# A nanobody at the surface of a TIGR03792 family protein

The starting design is a nanobody that the predictions cannot place with confidence on its target, a TIGR03792 family protein from Actinomycetota. All structures and outcomes here are computed, and none is measured in an assay.

Target: MNYSYVNGERRPVEVLIFQMDPAVVDEFITIDHEVWTLGEALMSSLSRIPFLSKEVWLDDSKPGEVTLVFVWDTQEEWDAVGETAFQQELQALFDSRFPHPIQLVRALHEESQMGIHRVTRFERID

Starting nanobody: QVQLQESGGGLVQAGGSLRLSCAASGSTSDLLYMGWYRQAPGKQREFVAISYDDFAIYAGSVKGRFTISRDNAKNTVYLQMNSLEPEDTAVYYCNVLDDEDLYWGQGTQVTVSA

Predicted complex (target, then binder):
């Protein structure tokens, strides 16, 4: 049995919860990956992807609600992604590819060493 | 695996032009992004231009002077660099992203003299 366990981390976490028409959720997941996930990975001109993971969660009891969960490597790398020159261009590309209303319902994130962050992680390997 | 080979670098006087090419070979059926980055001595590598689908995205410092283009039949990306300035002096790298990995070329030197 193989596993990893990490304790004592401080990995910034970002959680975004959106509401949209249930009929366009699958389209959103596709376009979010192609534009935002891959676009932000390309900002890792610093030699690596700035987030450790990005997940998309759905709740069957809340049709059309989509949750994005990021675990960023460091606050500095996350800040650098937000300050890049092409964030506005990624937004414009996304809007052109996904022309449907989206409402941000909730955002949870760490700000200035305050807020939600990952402290431990147990992961089965294999 | 994808292999990348840049070409077209060299020495040019300020105000001149160069065209860089980057040919991708190997398992190239799923290339999503092709792009250009550069690294000046003592600085971090920085974004220059990316070609995605029918869009191009440019760093603000090169907008209006540089043009990225792509020949999908040849799996080749180009960077047309006009109105070059000494500040454009760097090693220029192409990269591609497929649905598996990010691949980098070995780089081509561009030197712009005053």

Numbering runs sequentially along each chain, without an antibody scheme. Residues belong to the nanobody unless marked as the target's. Each trial is compared with the parent, the best design so far, which changes only when replacements are kept.

## The three binding loops

What comes of asparagine in place of Tyr52 and proline in place of Ile57? Neither of these CDR2 residues has reliable contacts yet. Predicted affinity falls. The nanobody still has no settled position, so contacts cannot explain the loss.

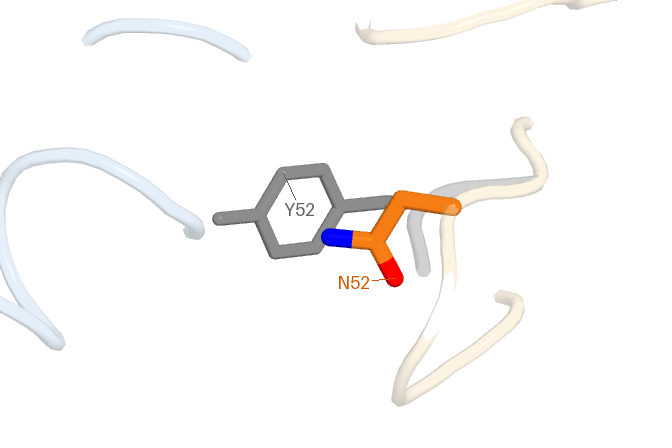
Asparagine in place of Tyr52, with the old binder laid onto the new pose, the old side chain gray and the new one orange; target residues would be blue, but none is close enough. The close-ups each come from a single predicted structure, whose polar contacts are dashed; the discussion ignores those that don't recur across predictions.

What about phenylalanine in place of Tyr33 in CDR1, with asparagine in place of Tyr52 and leucine in place of Phe55 in CDR2? None has a known partner. The combination is computed to be unfavorable, and the placement stays too uncertain to suggest why.

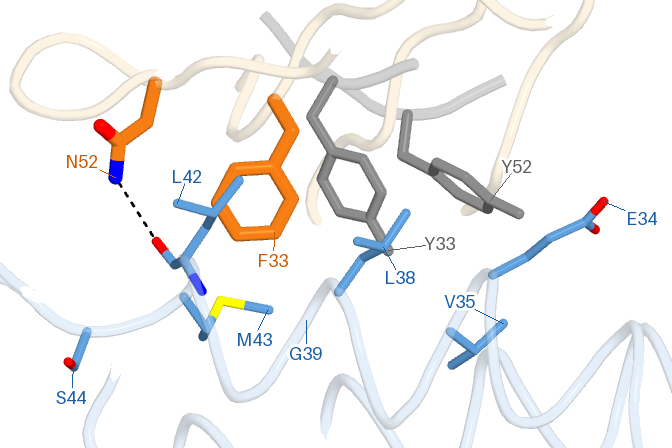
Phenylalanine at 33 and asparagine at 52, with target Glu34, Leu38, Leu42 and Met43.

How does CDR3 respond to isoleucine in place of Leu97 and aspartate in place of Glu100? Their contacts, too, are undefined. The pair is predicted to boost binding and is kept. The nanobody now settles, with Ile97 against target Leu38 and Leu42, and Asp100 hydrogen-bonded to target His33. A branched hydrophobic side chain and a short acid plausibly suit these helical partners, though their shares cannot be separated.

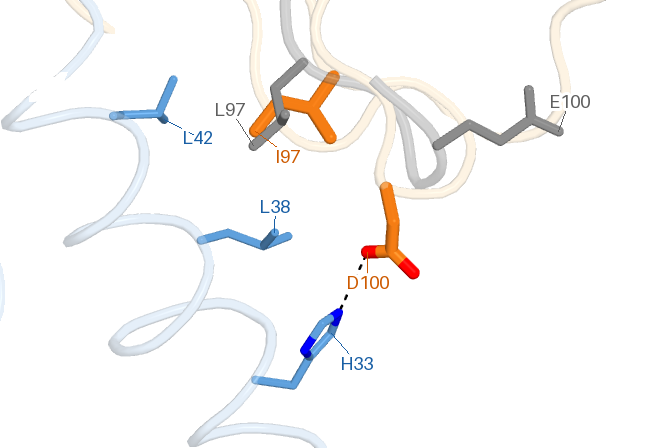
Isoleucine at 97 and aspartate at 100, with target His33, Leu38 and Leu42.

## Around the target's Glu34

What follows from valine in place of Leu32 and proline in place of Asp53? Leu32 in CDR1 rests against target Glu34, while Asp53 in CDR2 grazes target Arg97. Predicted affinity falls sharply, and the placement becomes uncertain again. Valine has less reach, and proline removes a charge while constraining the backbone; either could be responsible.

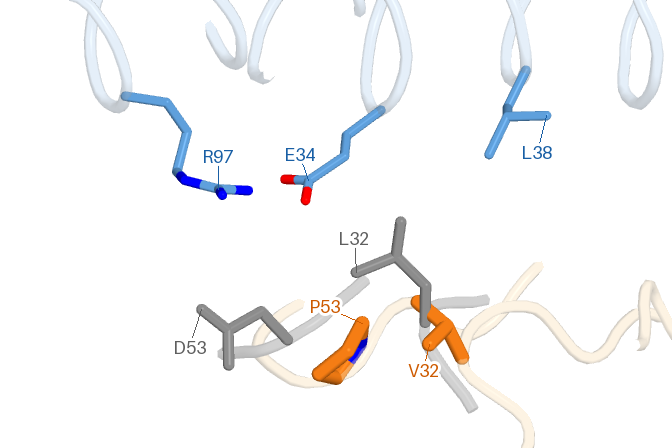
Valine at 32 and proline at 53, with target Glu34, Leu38 and Arg97.

What happens with isoleucine in place of Leu32, arginine in place of Tyr33 and leucine in place of Ile57? Leu32 meets target Glu34, and Ile57 meets target Glu89. Tyr33 hydrogen-bonds to the backbone of target Glu34 and lies against that residue and target Leu38 and Leu42. The set is predicted to destabilize the complex greatly. No reliable arrangement remains, perhaps partly because charged arginine is a poor neighbor for leucines.

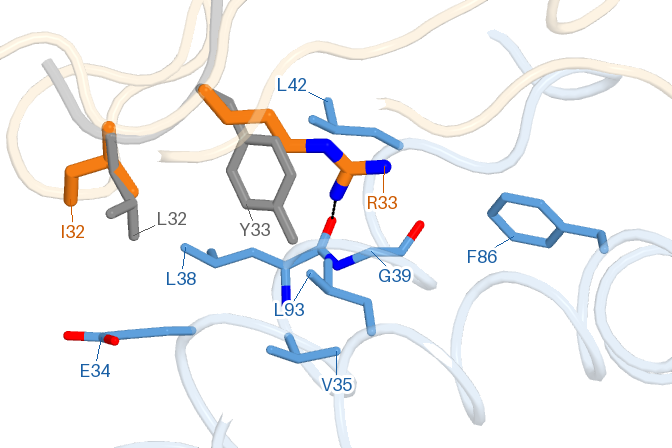
Arginine at 33 and isoleucine at 32, with target Glu34, Leu38 and Leu42.

And glutamine in place of Tyr52, tyrosine in place of Phe55, glycine in place of Asp100 and aspartate in place of Leu102? Tyr52 hydrogen-bonds to target Glu34 and, like Phe55, covers target Leu93. Asp100 bonds to target His33, and Leu102 brushes target Leu42. Together they are predicted to diminish binding. The nanobody loses its defined position, possibly because hydrophobic cover and a hydrogen-bonding acid go at once.

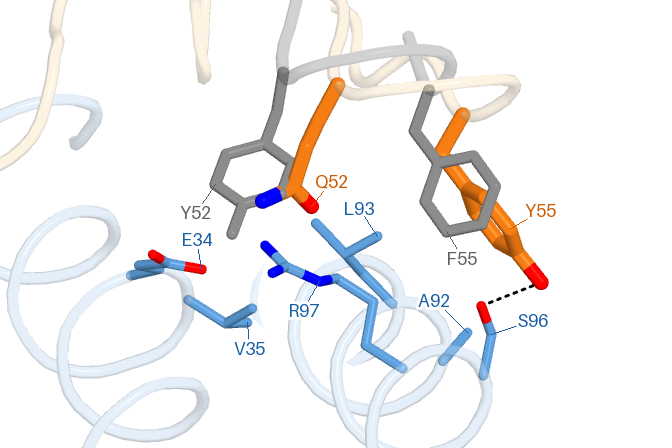
Glutamine at 52 and tyrosine at 55, with target Glu34, Leu93 and Arg97.

What is the effect of tryptophan in place of Tyr33 and serine in place of Tyr58? Tyr33 has its backbone bond and its contacts with target Glu34, Leu38 and Leu42; Tyr58 has no lasting partner. Predicted affinity rises, and both are kept. Trp33 retains the bond and both leucines, and also reaches target Gly39 and Leu93, while Ser58 skims target Phe86. The larger ring probably helps by spanning two helical stretches, although it is not tested alone.

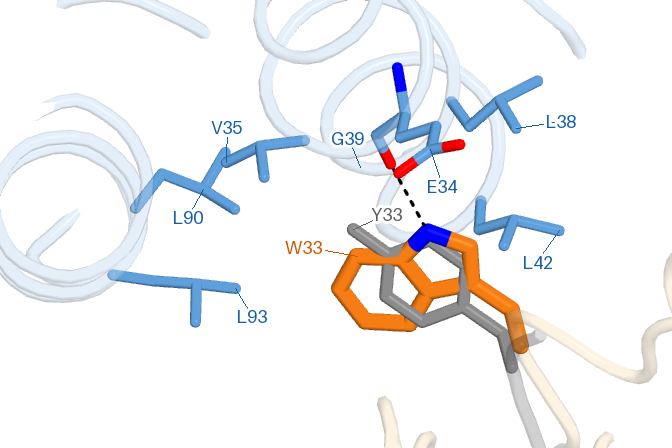
Tryptophan at 33, with target Glu34, Leu38, Gly39, Leu42 and Leu93.

## CDR2 and the helix from the target's Phe86 to Arg97

How does the design fare with serine in place of Ile57 and lysine in place of Leu102? Ile57 now nestles against target Met43, Phe86 and Glu89, while Leu102 only brushes target Leu42. This pair is computed to be unfavorable. Lys102 gains contact with target Leu42 and a hydrogen bond to the backbone of target Leu46, and Ile50 reaches target Phe86. However, Ser57 keeps only a faint touch on target Glu89, and framework Phe47 leaves target Met43. The lost hydrophobic contacts seem to outweigh the gains.

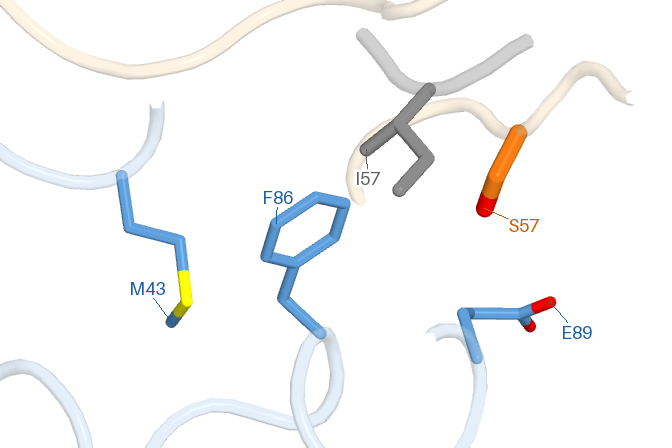
Serine at 57, with target Met43, Phe86 and Glu89.

What about glycine in place of Asp54 and leucine in place of Phe55? Asp54 grazes target Arg97, and Phe55 lies on target Glu89 and Leu93. Predicted affinity is essentially unchanged, so the parent stays. Leu55 covers the same residues, although Gly54 has no lasting contact and Trp33 slips off target Leu93. An aromatic ring appears dispensable at 55.

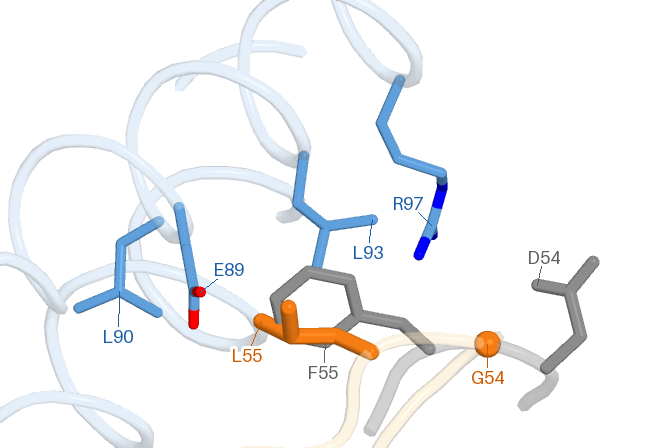
Leucine at 55 and glycine at 54, with target Glu89, Leu93 and Arg97.

What comes of glycine in place of both Ala56 and Asp99? Ala56 just reaches target Glu89, and Asp99 has no regular partner. The pair is computed to be neutral and is not kept. Contacts stay as they were, suggesting that neither side chain contributes much.

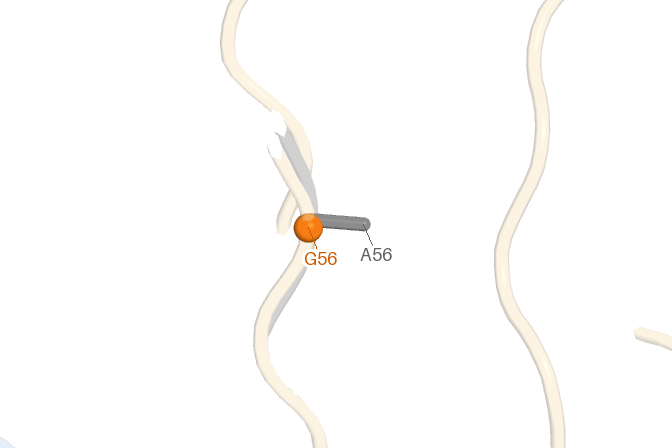
Glycine at 56, with no target residue close enough to draw.

What happens with glutamate in place of Tyr52 and asparagine in place of Asp100? Tyr52 bonds to target Glu34 and leans on it and target Leu93, while Asp100 bonds to target His33. These replacements are predicted to diminish binding. Glu52 forms a salt bridge with target Arg97 but gives up tyrosine's contacts, and Leu32 leaves target Glu34. Asn100 loses the histidine bond, which Asp99 takes over, and Trp33 gains target Leu90. The new charge pair apparently cannot repay these losses.

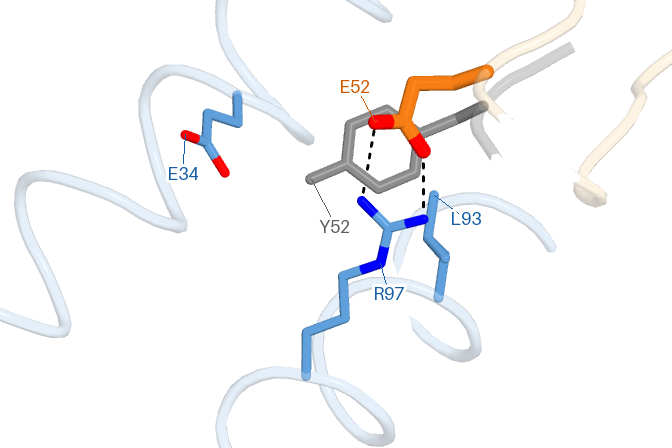
Glutamate at 52, with target Glu34, Leu93 and Arg97.

And asparagine in place of Asp53, tyrosine in place of Phe55 and leucine in place of Ile57? In this parent Asp53 forms a salt bridge with target Arg97. Phe55 covers target Glu89 and Leu93, and Ile57 meets target Met43, Phe86 and Glu89. Predicted affinity falls. Tyr55 adds a hydrogen bond to target Glu89, but neutral Asn53 cannot make the salt bridge and Leu57 misses target Met43. Either loss could matter.

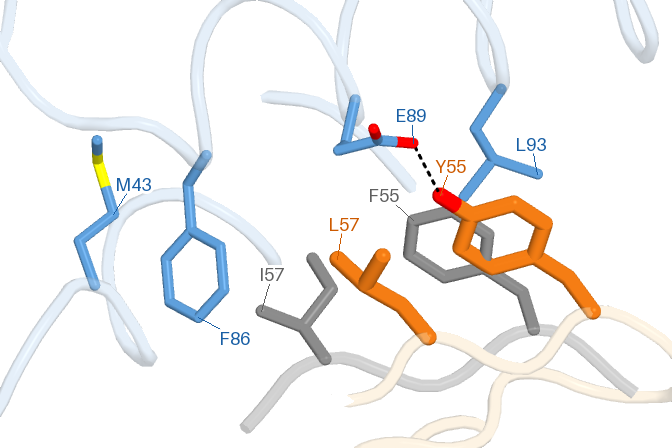
Leucine at 57 and tyrosine at 55, with target Met43, Phe86, Glu89 and Leu93.

What follows from threonine in place of Ile50, methionine in place of Tyr52, glycine in place of Ala56 and histidine in place of Asp98? Ile50 touches target Leu42 and Met43, Tyr52 has its hydrogen bond and contacts at target Glu34 and Leu93, Ala56 skims target Glu89, and Asp98 has no steady partner. The set is predicted to stabilize the complex and is kept. Thr50 retains only target Met43, while Gly56 and His98 behave like their predecessors. Met52 keeps both of tyrosine's partners without the bond, suggesting that nonpolar bulk matters more there. The contacts do not reveal which replacement brings the gain.

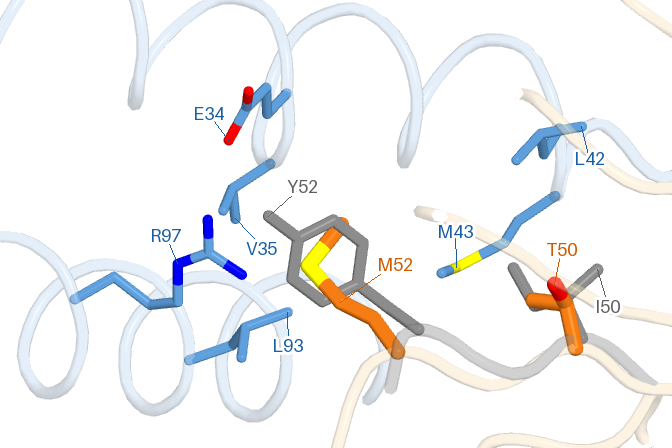
Methionine at 52 and threonine at 50, with target Glu34, Leu42, Met43 and Leu93.

What is the effect of tryptophan in place of Phe55, leucine in place of Ile57 and threonine in place of Ser58? Phe55 covers target Glu89 and Leu93, Ile57 meets target Met43, Phe86 and Glu89, and Ser58 skims target Phe86. The result is computed to be unfavorable. Trp55 finds no new partner, Thr58 has no lasting contact, and both Leu57 and Phe47 lose target Met43. Isoleucine's shape may fit beside that methionine better than leucine's.

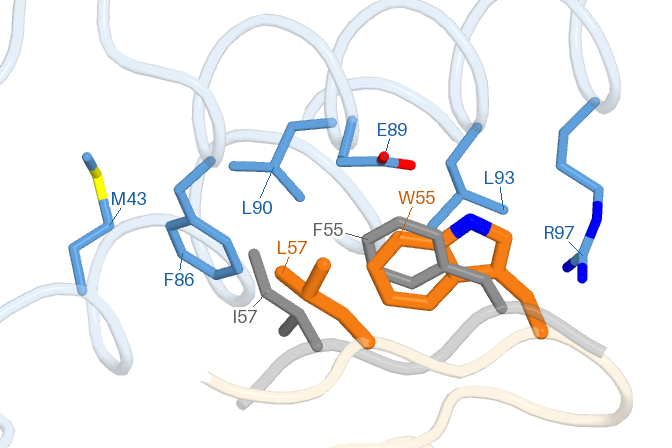
Tryptophan at 55 and leucine at 57, with target Met43, Phe86, Glu89 and Leu93.

## CDR1 and the positions facing the target's Leu42 and Arg97

How does CDR1 respond to glycine in place of Ser29 and proline in place of both Asp30 and Leu31? None of them touches the target consistently. Predicted affinity rises, and all three are kept. The new residues make no steady contacts either. They may shape the loop leading into Leu32 and Trp33, but that is conjecture.

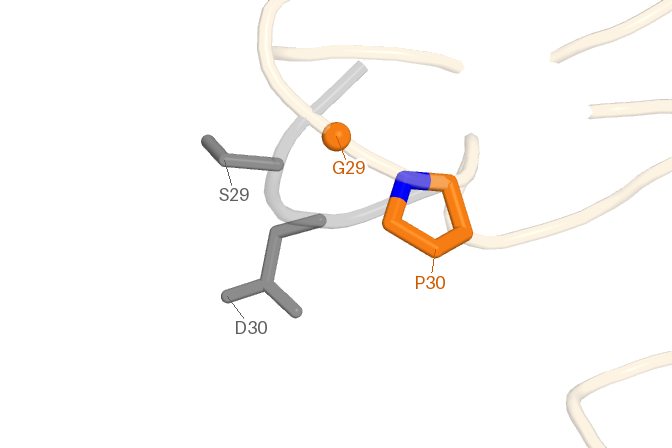
Glycine at 29 and proline at 30, with no target residue close enough to draw.

What comes of isoleucine in place of Leu32, methionine in place of Thr50 and threonine in place of Asp53? Leu32 rests on target Glu34, Thr50 on target Met43, and Asp53 pairs with target Arg97. The combination is predicted to diminish binding severely. Ile32 and Met50 keep the same partners, but Thr53 loses the salt bridge, the most visible explanation.

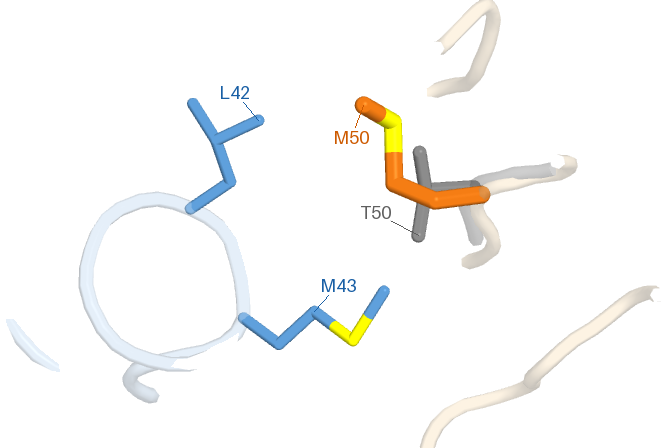
Methionine at 50, with target Leu42 and Met43.

What about isoleucine in place of Leu32 with glycine in place of Asp53? The parent's contacts are again with target Glu34 and Arg97, respectively. This pair is predicted to destabilize the complex. Ile32 holds its contact, while Gly53 merely grazes the arginine. The missing charge is a likely cause, though a cost from isoleucine cannot be excluded.

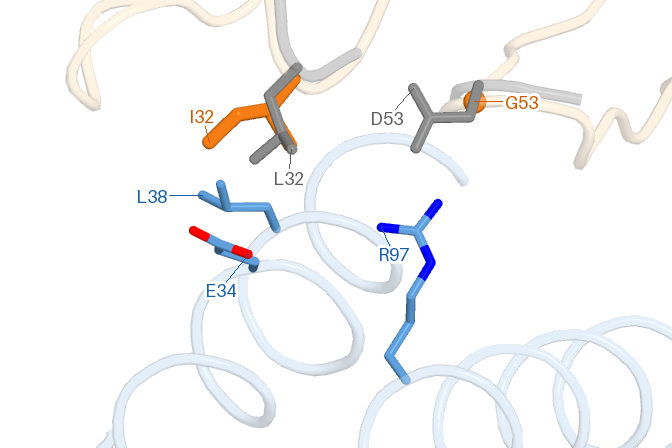
Isoleucine at 32 and glycine at 53, with target Glu34, Leu38 and Arg97.

What happens with serine in place of Asp53, alanine in place of Ser58, glycine in place of Asn95 and leucine in place of Ile97? Asp53 makes its salt bridge, Ser58 and Asn95 lightly touch target Phe86 and Leu42 respectively, and Ile97 lies against target Leu38 and Leu42. Predicted affinity falls. Leu97 keeps both leucines, but the other three positions lose their contacts and Trp33 leaves target Leu38. The broken salt bridge is again a suspect.

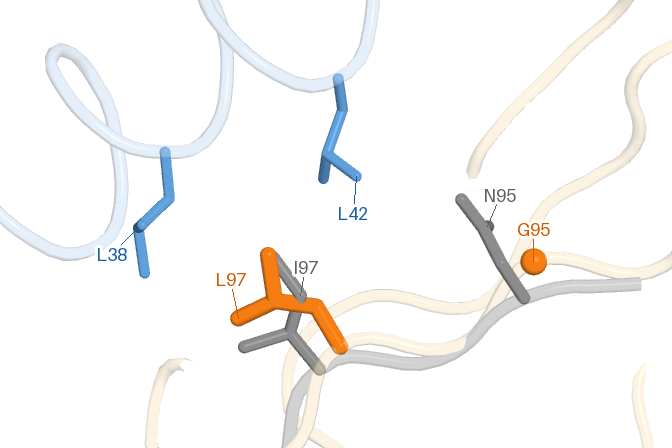
Leucine at 97 and glycine at 95, with target Leu38 and Leu42.

## The interface as a whole

The best design is the parent that acquires Gly29, Pro30 and Pro31. It has a confidently modelled interface and far higher predicted affinity than the start.

Its sequence: QVQLQESGGGLVQAGGSLRLSCAASGSTGPPLWMGWYRQAPGKQREFVATSMDDFGISAGSVKGRFTISRDNAKNTVYLQMNSLEPEDTAVYYCNVIHDDDLYWGQGTQVTVSA

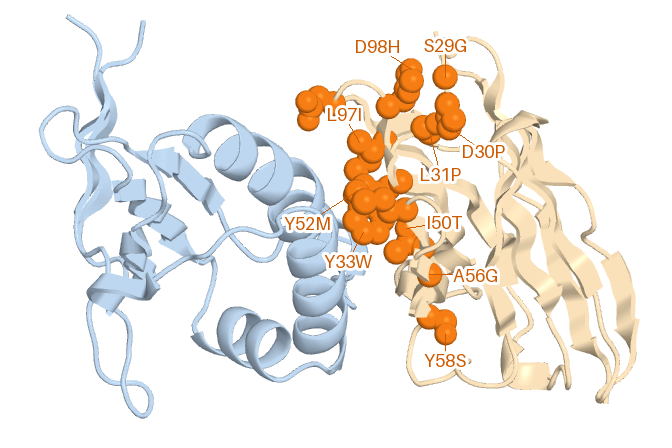
The final complex, with the target pale blue, the binder pale orange and side chains that differ from the start as orange spheres.

The predictions favor hydrophobic cover over the target's helices. Trp33 bonds to the backbone of target Glu34 and spans target Leu38, Gly39, Leu42, Met43 and Leu93, with Ile97 beside it on Leu38 and Leu42. Ile57 and Phe47 share target Met43 and Phe86, and small Thr50 also meets Met43. Nonpolar side chains at 52 and 55 cover target Leu93, and Leu32 rests on target Glu34.

Around this core, the predictions favor aspartate at 53 for target Arg97 and at 100 for target His33. Framework Tyr37 and Arg45 add hydrogen bonds to target Leu42 and Ser47, and a glycine and two prolines suit positions 29 to 31 without lasting target contact.

The replacements to avoid, all judged in combinations, are those that remove the charge at 53, put asparagine, glutamine or glutamate at 52, or displace Leu32 or Ile57. A new hydrogen bond or salt bridge does not raise predicted affinity in the trials where it comes at the expense of established hydrophobic contacts.